Mutating an antibody against an anti-sigma factor antagonist

The binder, an antibody Fv, covered a mostly helical face of an anti-sigma factor antagonist, where hydrophobic side chains lay among charged ones. All structures and effects described here came from computational prediction, and real binding may differ.

Target: MDIKVHVRESDDDAYVVELGGEIDVYTSPKVKDAITELIDQGHYNLVINLEKVRYIDSTGLGVLIGGLKRVREHGGTVNLVCTNPQIKKIFDITGLVKIFGIYDDETGAQKAFA

Starting binder: VH: EVQLVESGGGLVQPGGSLRLSCAASGFTSDLSFVHWVRQAPGKGLEWVGWIFEDVDVTNYADSVKGRFTISADTSKNTAYLQMNSLRAEDTAVYYCARTGNIDISYPVYGNGFFYWGQGTLVTVSS VL: DIQMTQSPSSLSASVGDRVTITCRASQDVSDYLAWYQQKPGKAPKLLIYSGDNLESGVPSRFSGSGSGTDFTLTISSLQPEDFATYYCQQDKSKTSTFGQGTKVEIK

Here is the predicted structure of the unmutated complex.
């Protein structure tokens, strides 16, 4: 039930939030807090790395959407890194692939900010 | 009970403008796509565009891009289709439709328009 | 844009017949395909979503199959209330597209 959250700056003033574990109603507040803190600090180009996430529910999706809404108000965006086919499928069936840039690695996600 | 109701259709001259409304009730979440679909008399269905309401992201069919704008007012649970530079070929019944909701309690996932309004007729004629 | 081509454009059938309607996409849409029924003067009604999932309240005589580019809607034993126009629709890409429709008429 715990989630690992690691935040770091990457090239070109983007920030990466690396997540590991399960994103659900119990762990989503920790993910939301990390994203909110970056936004409050004026960082609006975010990469959310889901490579080590094995489960995400509708609460977790709502946190990602809420973060995207907030950064877009400041001209930024949220890009995702996801390689797990089961997690990718969730974004496909919800239509969220139309809303988020989803990449196989951080390099691709980072370059999309240009 | 989920309901979608279109309004604002009518007669307009070529080159004119018209705004359609799609009022929603009975939905538990605004985290879904709202689509506009039109059907010319005696013709098939044509997708017009969508908005993802909470984030205000849109996309459009090439036939209407640059002339039509989809927006939403989540406080009124209403989406809008602003139609400008109207042409005779825009004459159609206009439907709004919604995909399933992202809802933690009752997730309805799928690539389909689960909810449709009744349609509102737009006639573009001299 | 992804083009959706339905076959046939129309057909005549009798009650009890097995009816097959096909839908072909110009590029891979995986299983992000839906089927709709529309009767005159009415809004379309969802029958099948995600290629082969039957929507709640839709009779089991309706079924969908296929993935990728080739999809089929089957009505195993046509009933009087099934005379309507049927549409396929892809929602894989950022744009969505409908097939041109298949009208099912009484013979």
């Amino acid at each position: 039930m715990d989630i690992k959250v690691h935040v770091r700056e990457s090239d070109d003033d983007a920030y990466v939030v690396e997540l590991g574990g399960e994103i659900d109603v119990y762990t989503s507040p920790k993910v939301k807090d990390a994203i909110t803190e970056l936004i409050d600090q004026g960082h609006y180009n975010l990469v959310i790395n889901l490579e080590k996430v094995r489960y995400i529910d509708s609460t977790g999706l709502g946190v990602l959407i809420g973060g995207l809404k907030r950064v877009r108000e400041h001209g930024g965006t949220v890009n995702l890194v996801c390689t797990n086919p089961q997690i990718k499928k969730i974004f496909d069936i919800t239509g969220l692939v139309k809303i988020f840039g989803i990449y196989d690695d951080e390099t691709g996600a980072q370059k999309a900010f240009a | 009970e989920v309901q979608l109701v279109e309004s604002g259709g009518g007669l307009v001259q070529p080159g004119g403008s018209l705004r359609l409304s799609c009022a929603a009730s009975g939905f538990t979440s605004d985290l879904s796509f709202v689509h506009w679909v039109r059907q010319a008399p005696g013709k098939g269905l044509e997708w017009v565009g969508w908005i993802f309401e909470d984030v205000d992201v849109t996309n459009y069919a090439d036939s209407v891009k640059g002339r039509f704008t989809i927006s939403a007012d989540t406080s009124k649970n209403t989406a809008y289709l602003q139609m400008n530079s109207l042409r005779a070929e825009d004459t159609a019944v206009y439907y709004c439709a919604r995909t399933g909701n992202i809802d933690i309690s009752y997730p309805v996932y799928g690539n389909g328009f689960f909810y449709w309004g009744q349609g509102t007729l737009v006639t573009v004629s001299s | 844009d992804i083009q959706m081509t339905q076959s046939p454009s129309s057909l005549s059938a009798s009650v009890g017949d097995r009816v097959t309607i096909t839908c072909r996409a110009s590029q891979d849409v995986s299983d992000y395909l839906a089927w709709y029924q529309q009767k005159p003067g009415k809004a379309p009604k969802l029958l099948i979503y995600s290629g082969d999932n039957l929507e709640s309240g839709v009779p089991s005589r309706f079924s969908g199959s296929g993935s990728g580019t080739d999809f089929t809607l089957t009505i195993s034993s046509l009933q009087p209330e099934d005379f309507a126009t049927y549409y396929c629709q892809q929602d894989k890409s950022k744009t969505s597209t409908f097939g041109q429709g298949t009208k099912v008429e009484i013979k």

H: and L: mark the binder's heavy and light chains, and residues without a prefix belong to the target. Numbering runs sequentially along each chain, not by an antibody scheme. At the start, the heavy chain lay across Ile65, Leu96 and Ile99, while the light chain met Lys89, Asp92 and Lys98. Each design was made from the incumbent, the best design up to that point.

Design 1. H:Phe33→Gly in CDR-H1 was combined with H:Trp50→Phe and H:Val57→Ala in CDR-H2. All the old side chains had rested on Ile99, with H:Phe33 also touching Gly95 and Lys98, H:Trp50 touching Lys98, and H:Val57 touching Arg72. Introducing these mutations was predicted to lower binding sharply. No reliable pose emerged. Shrinking all three probably stripped away the hydrophobic cover over Ile99.

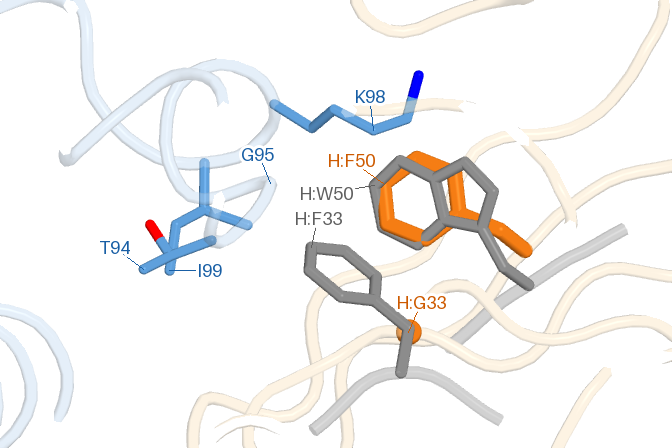
H:Trp50→Phe and H:Phe33→Gly near Gly95, Lys98 and Ile99, with old side chains gray, new ones orange and target residues blue. Each close-up shows one of several predicted models, with close polar atoms joined by dashes; the description keeps to bonds found in a majority of the models.

Design 2. L:Asp31→Phe (CDR-L1) and L:Asp91→Glu (CDR-L3) replaced aspartates that had formed salt bridges with Lys89 and Lys98, respectively. The modelled complex bound less tightly than the incumbent. L:Phe31 found no stable contact, and L:Glu91 kept a backbone hydrogen bond to Lys98 but lost the salt bridge, despite its charge. Giving up both ion pairs at once may have been the cost.

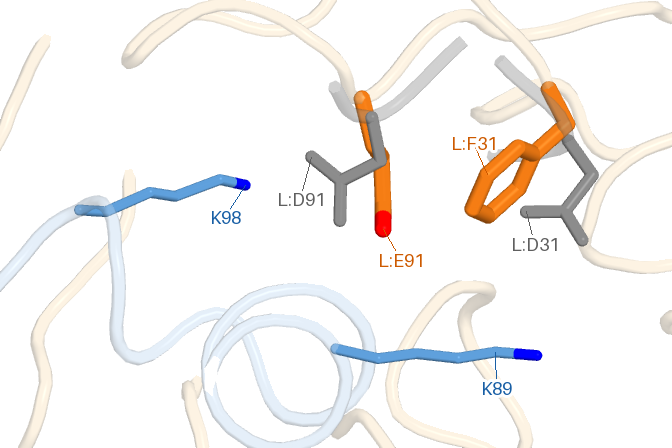
L:Asp91→Glu and L:Asp31→Phe with Lys89 and Lys98.

Design 3. H:Ile104→Val and H:Pro107→Arg both fell in CDR-H3, where the isoleucine had grazed Asp57 and Ser58 and the proline had made no lasting contact. Next to the incumbent, the variant was predicted to bind about equally well, and it was set aside. Neither new residue engaged the target, and H:Ile102 left Leu96. These positions apparently contributed little in this pose.

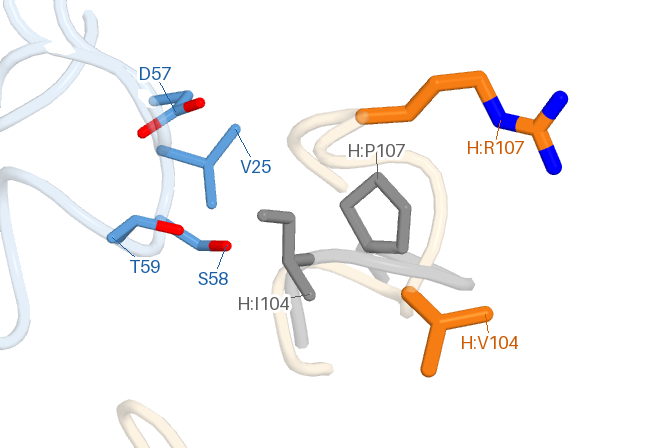
H:Ile104→Val and H:Pro107→Arg with Asp57, Ser58 and Thr59.

Design 4. H:Asn111→Gln (CDR-H3) lengthened a residue that had brushed Asp92 and Ile93, while L:Ser96→Tyr (CDR-L3) enlarged one with no steady contact. The computed outcome was positive for binding, and this became the incumbent. H:Gln111 hydrogen-bonded to the Thr94 backbone and lay against Thr94 and Gly95. L:Tyr96 packed against Lys98 and hydrogen-bonded to it, while that lysine lost its salt bridge with L:Asp91 and its contact with H:Phe33. The longer side chains probably spanned gaps, although their shares of the gain could not be separated.

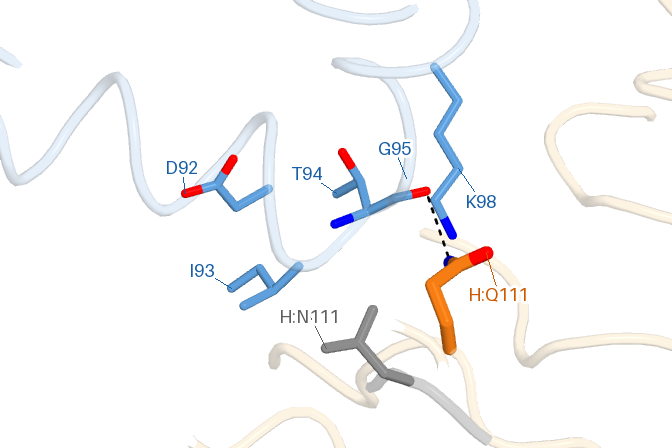
H:Asn111→Gln with Asp92, Ile93, Thr94 and Gly95.

Design 5. H:Phe33→Met, H:Phe52→Tyr (CDR-H2) and L:Lys92→Thr (CDR-L3) came together. H:Phe33 had covered Gly95 and Ile99, H:Phe52 had covered Ile65, Leu96 and Ile99, and L:Lys92 had skimmed Lys98. Applied to the incumbent, the set strongly disfavored predicted binding. H:Met33 traded its partners for Lys98, H:Tyr52 lost Ile65, and L:Thr92 still only skimmed Lys98. A flexible chain and an added hydroxyl may have suited this nonpolar patch less than plain rings did.

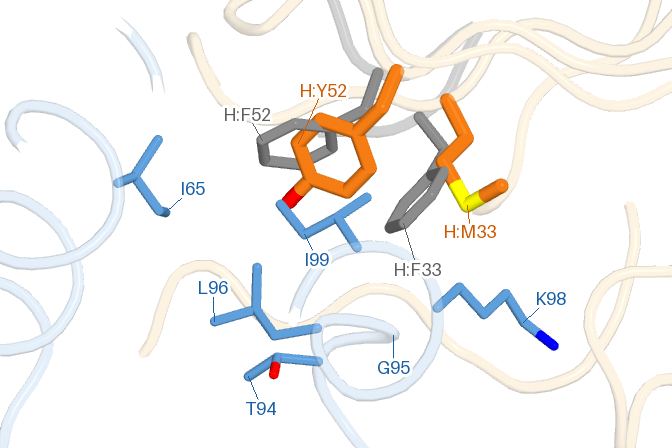
H:Phe52→Tyr and H:Phe33→Met with Ile65, Gly95, Leu96, Lys98 and Ile99.

Design 6. H:Val55→Trp (CDR-H2) replaced a residue resting on Leu68, and L:Lys92→Asp reversed a charge lying near Lys98. Introducing the pair was predicted to weaken binding greatly. H:Trp55 spread over Ile65, Leu68, Lys69, Arg72 and Ile99, but H:Trp50 and H:Val57 came off Ile99. L:Asp92 found no partner, and L:Asp91 lost its hydrogen bond to Lys98. The bulky ring may have gained its contacts by displacing better ones.

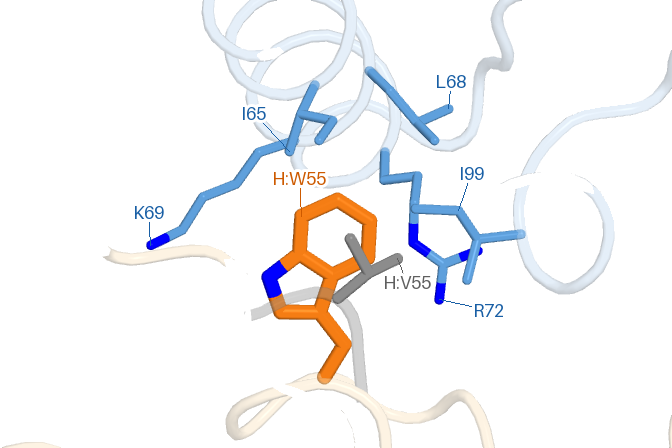
H:Val55→Trp with Ile65, Leu68, Lys69, Arg72 and Ile99, the old binder overlaid on the new pose.

Design 7. H:Ile102→His (CDR-H3) altered a residue packed against Thr94, and L:Asp91→Leu altered one whose backbone bonded to Lys98. The resulting complex was expected to bind less tightly than the incumbent. H:His102 made no steady contact, and H:Gln111 lost its hydrogen bond to Thr94. L:Leu91 kept the backbone bond, which needs no particular side chain. Lost nonpolar packing was a plausible cause, as was removing an acid near Lys98.

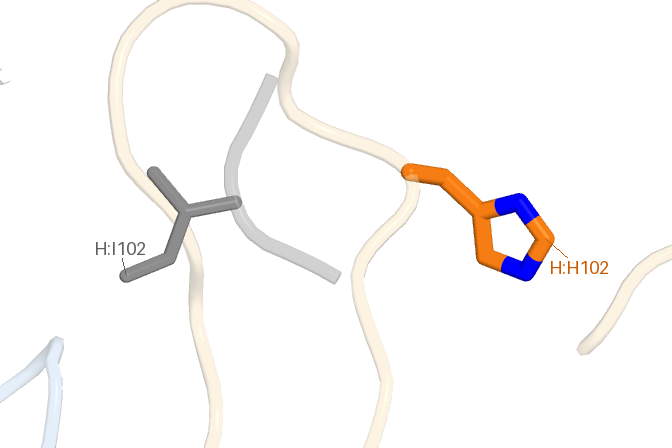
H:Ile102→His, the old binder overlaid on the new pose, with no target residue close enough to draw.

Design 8. H:Gln111→Thr shortened the residue bonded to the Thr94 backbone, and L:Tyr32→Ile (CDR-L1) replaced one that bonded to Lys89 and leaned on Asp92. Next to the incumbent, the variant was predicted to bind worse. H:Thr111 only grazed the target, L:Ile32 kept Asp92 but not Lys89, and L:Tyr96 lost its hydrogen bond to Lys98. Threonine probably lacked the reach, and isoleucine had no hydroxyl to offer.

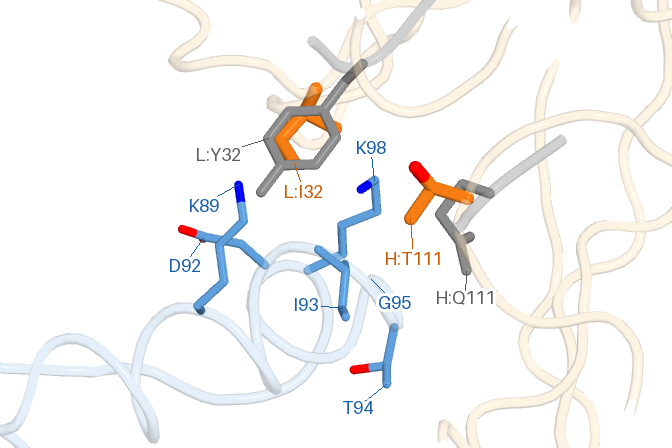
H:Gln111→Thr and L:Tyr32→Ile with Lys89, Asp92, Thr94 and Gly95.

Design 9. H:Phe52→Gln removed the ring over Ile65, Leu96 and Ile99, while L:Tyr96→Ser undid the tyrosine that held Lys98. The computed outcome was negative for binding. H:Gln52 retained only Ile99, and L:Ser96 lost touch with the target. As in design 5, a more polar residue at H:52 seemed to cover the hydrophobic patch poorly, though the reversion could also have explained the loss.

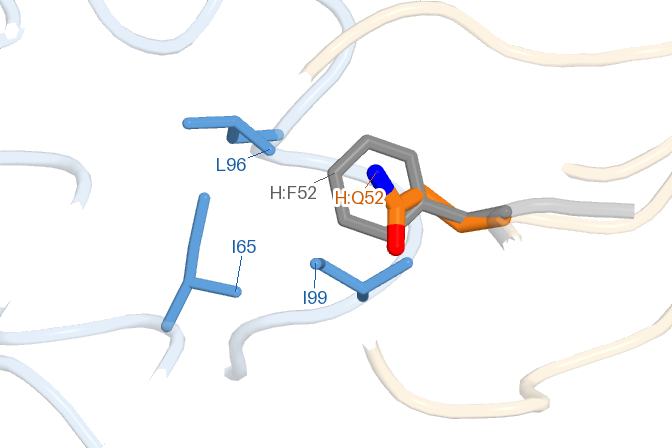
H:Phe52→Gln with Ile65, Leu96 and Ile99.

Design 10. H:Ile104→Thr revisited the light contact with Asp57 and Ser58, and L:Asp31→Tyr removed the salt bridge partner of Lys89. Applied to the incumbent, the pair was roughly neutral for predicted binding and was not kept. Neither new residue held the target, and L:Tyr32 also let go of Lys89. That lysine thus looked dispensable, hinting that design 2 had suffered more from its L:91 mutation.

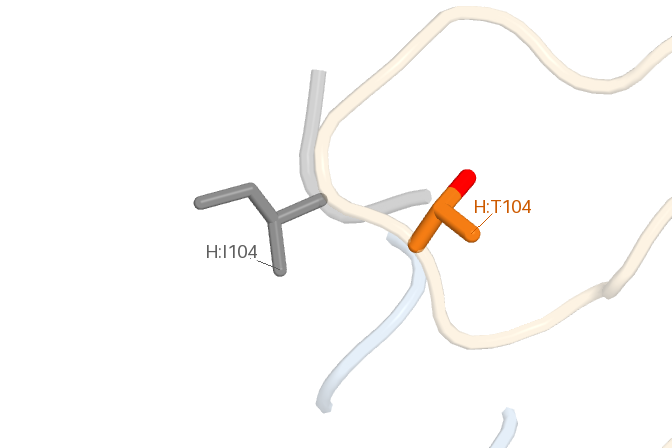
H:Ile104→Thr, the old binder overlaid on the new pose, with no target residue near enough to show.

Design 11. H:Leu31→Glu (CDR-H1) changed a residue lying on Ile65, and H:Asp54→Ala (CDR-H2) removed a salt bridge with Lys69. Introducing them was predicted to raise binding, making this the incumbent. H:Glu31 still packed against Ile65, while H:Ala54 only brushed Ile65 and Lys69. H:Val55 gained contact with Lys69 and a backbone hydrogen bond to Arg72, and L:Tyr32 switched its hydrogen bond from Lys89 to Asp92. H:Gln111 lost its bond to Thr94. A smaller H:54 may have let the loop settle, but these exchanges did not clearly explain the gain.

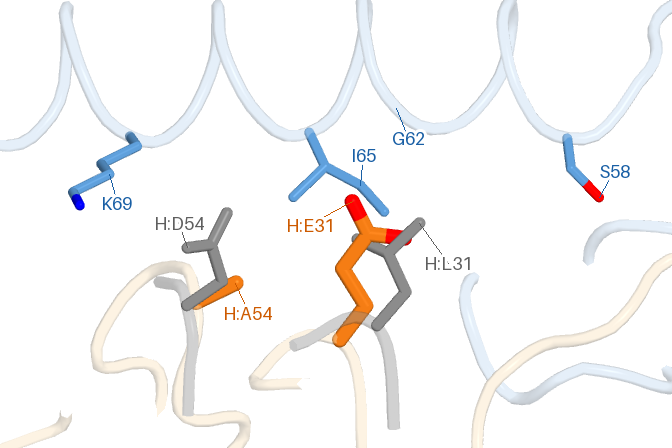
H:Leu31→Glu and H:Asp54→Ala with Gly62, Ile65 and Lys69.

Design 12. H:Phe33→Glu placed a charge where the ring had covered Gly95 and Ile99, and L:Ser93→Ala (CDR-L3) trimmed a residue at the edge of Lys98. The modelled complex bound far less tightly than the incumbent. L:Ala93 still grazed Lys98, but H:Glu33 found no partner and the pose shifted, taking H:Phe52 off Ile65 and Leu96. New hydrogen bonds from H:Tyr109 to Asp92 did not compensate. Together with designs 1 and 5, this suggested that the H:Phe33 ring helped seat the binder.

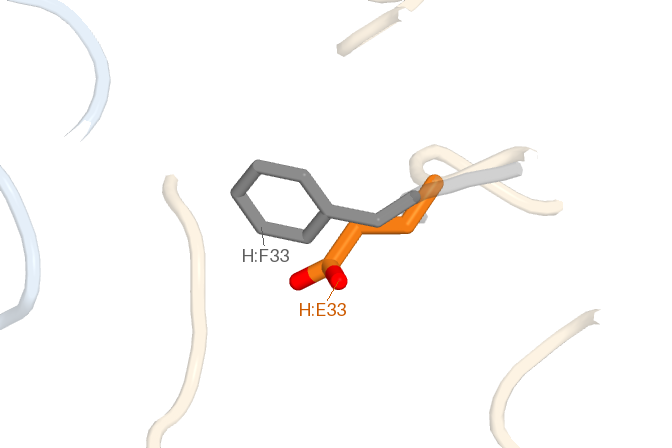
H:Phe33→Glu, the old binder overlaid on the new pose, with no target residue within drawing range.

Design 13. H:Ala54→Trp enlarged a residue that had brushed Ile65 and Lys69. It came with H:Ile104→Leu, at a position that by now packed against Asp57, Ser58 and Ile90 and made a backbone hydrogen bond to Ser58. Next to the incumbent, the variant was predicted to bind far worse. H:Leu104 kept only its packing on Ser58. H:Trp54 lay on Ile65 and Lys69, but H:Glu31 and H:Phe52 lost Ile65, and H:Phe52 also lost Leu96. As in design 6, a tryptophan in CDR-H2 may have crowded out its neighbors.

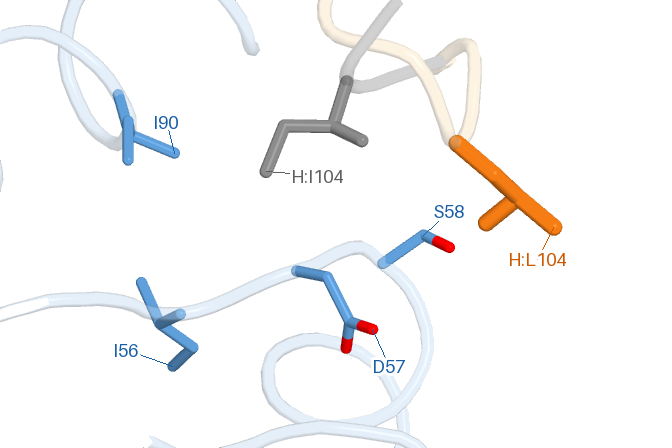
H:Ile104→Leu with Ile56, Asp57, Ser58 and Ile90.

Design 14. H:Ser105→Ile, H:Pro107→Arg and H:Tyr109→Ser all fell in CDR-H3. Of the old residues, only the proline had held a steady contact, with Ile93. The computed outcome was positive for binding, and the design became the incumbent. H:Ile105 packed against Thr94, H:Ser109 grazed Ile93, and H:Arg107 stayed clear of the target. H:Ile102 moved from Thr94 to Leu61, H:Asp103 hydrogen-bonded to Ser58, and H:Asp30 formed a salt bridge with Lys69. The loop probably repacked more favorably, though no single mutation could be credited.

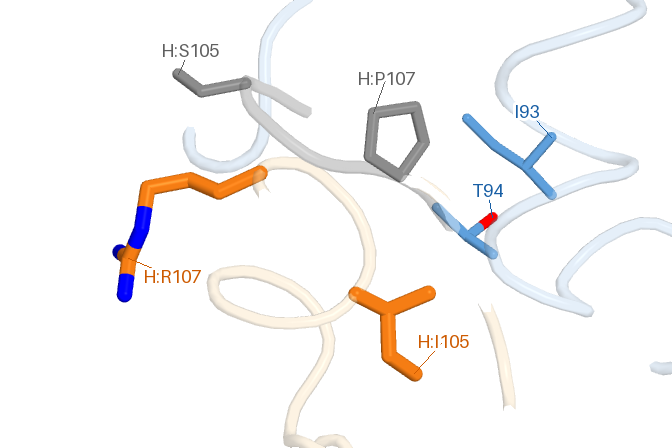
H:Ser105→Ile and H:Pro107→Arg with Ile93 and Thr94, the old binder overlaid on the new pose.

Design 14 was the best overall, carrying the mutations of designs 4 and 11 as well as its own. It had a confidently modelled interface and was predicted to bind far better than the starting antibody.

Final binder: VH: EVQLVESGGGLVQPGGSLRLSCAASGFTSDESFVHWVRQAPGKGLEWVGWIFEAVDVTNYADSVKGRFTISADTSKNTAYLQMNSLRAEDTAVYYCARTGNIDIIYRVSGQGFFYWGQGTLVTVSS VL: DIQMTQSPSSLSASVGDRVTITCRASQDVSDYLAWYQQKPGKAPKLLIYSGDNLESGVPSRFSGSGSGTDFTLTISSLQPEDFATYYCQQDKSKTYTFGQGTKVEIK

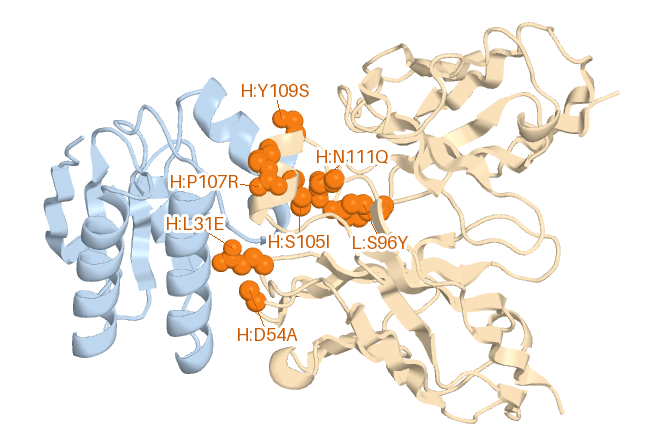
The whole final complex, with the target pale blue, the binder pale orange and side chains that differ from the start as orange spheres.

The predictions favored aromatic cover over Ile65, Gly95, Leu96 and Ile99, supplied by H:Phe33, H:Trp50 and H:Phe52 and flanked by compact residues at H:54, H:55 and H:57. In CDR-H3, they favored aliphatic side chains at H:102 against Leu61 and Leu96 and at H:105 against Thr94, with H:Gln111 also reaching Thr94 and H:Tyr106 lying along Asp57, Ser58 and Ile90. Lys98 seemed best met by the ring and hydroxyl of L:Tyr96, with L:Asp91 retained, while L:Tyr32 covered Asp92 and Ile93. Individual salt bridges appeared replaceable. Because mutations always came in groups, these preferences remained inferences, but the predictions argued against shrinking the central aromatics, making them more polar, or adding tryptophan at H:54 or H:55.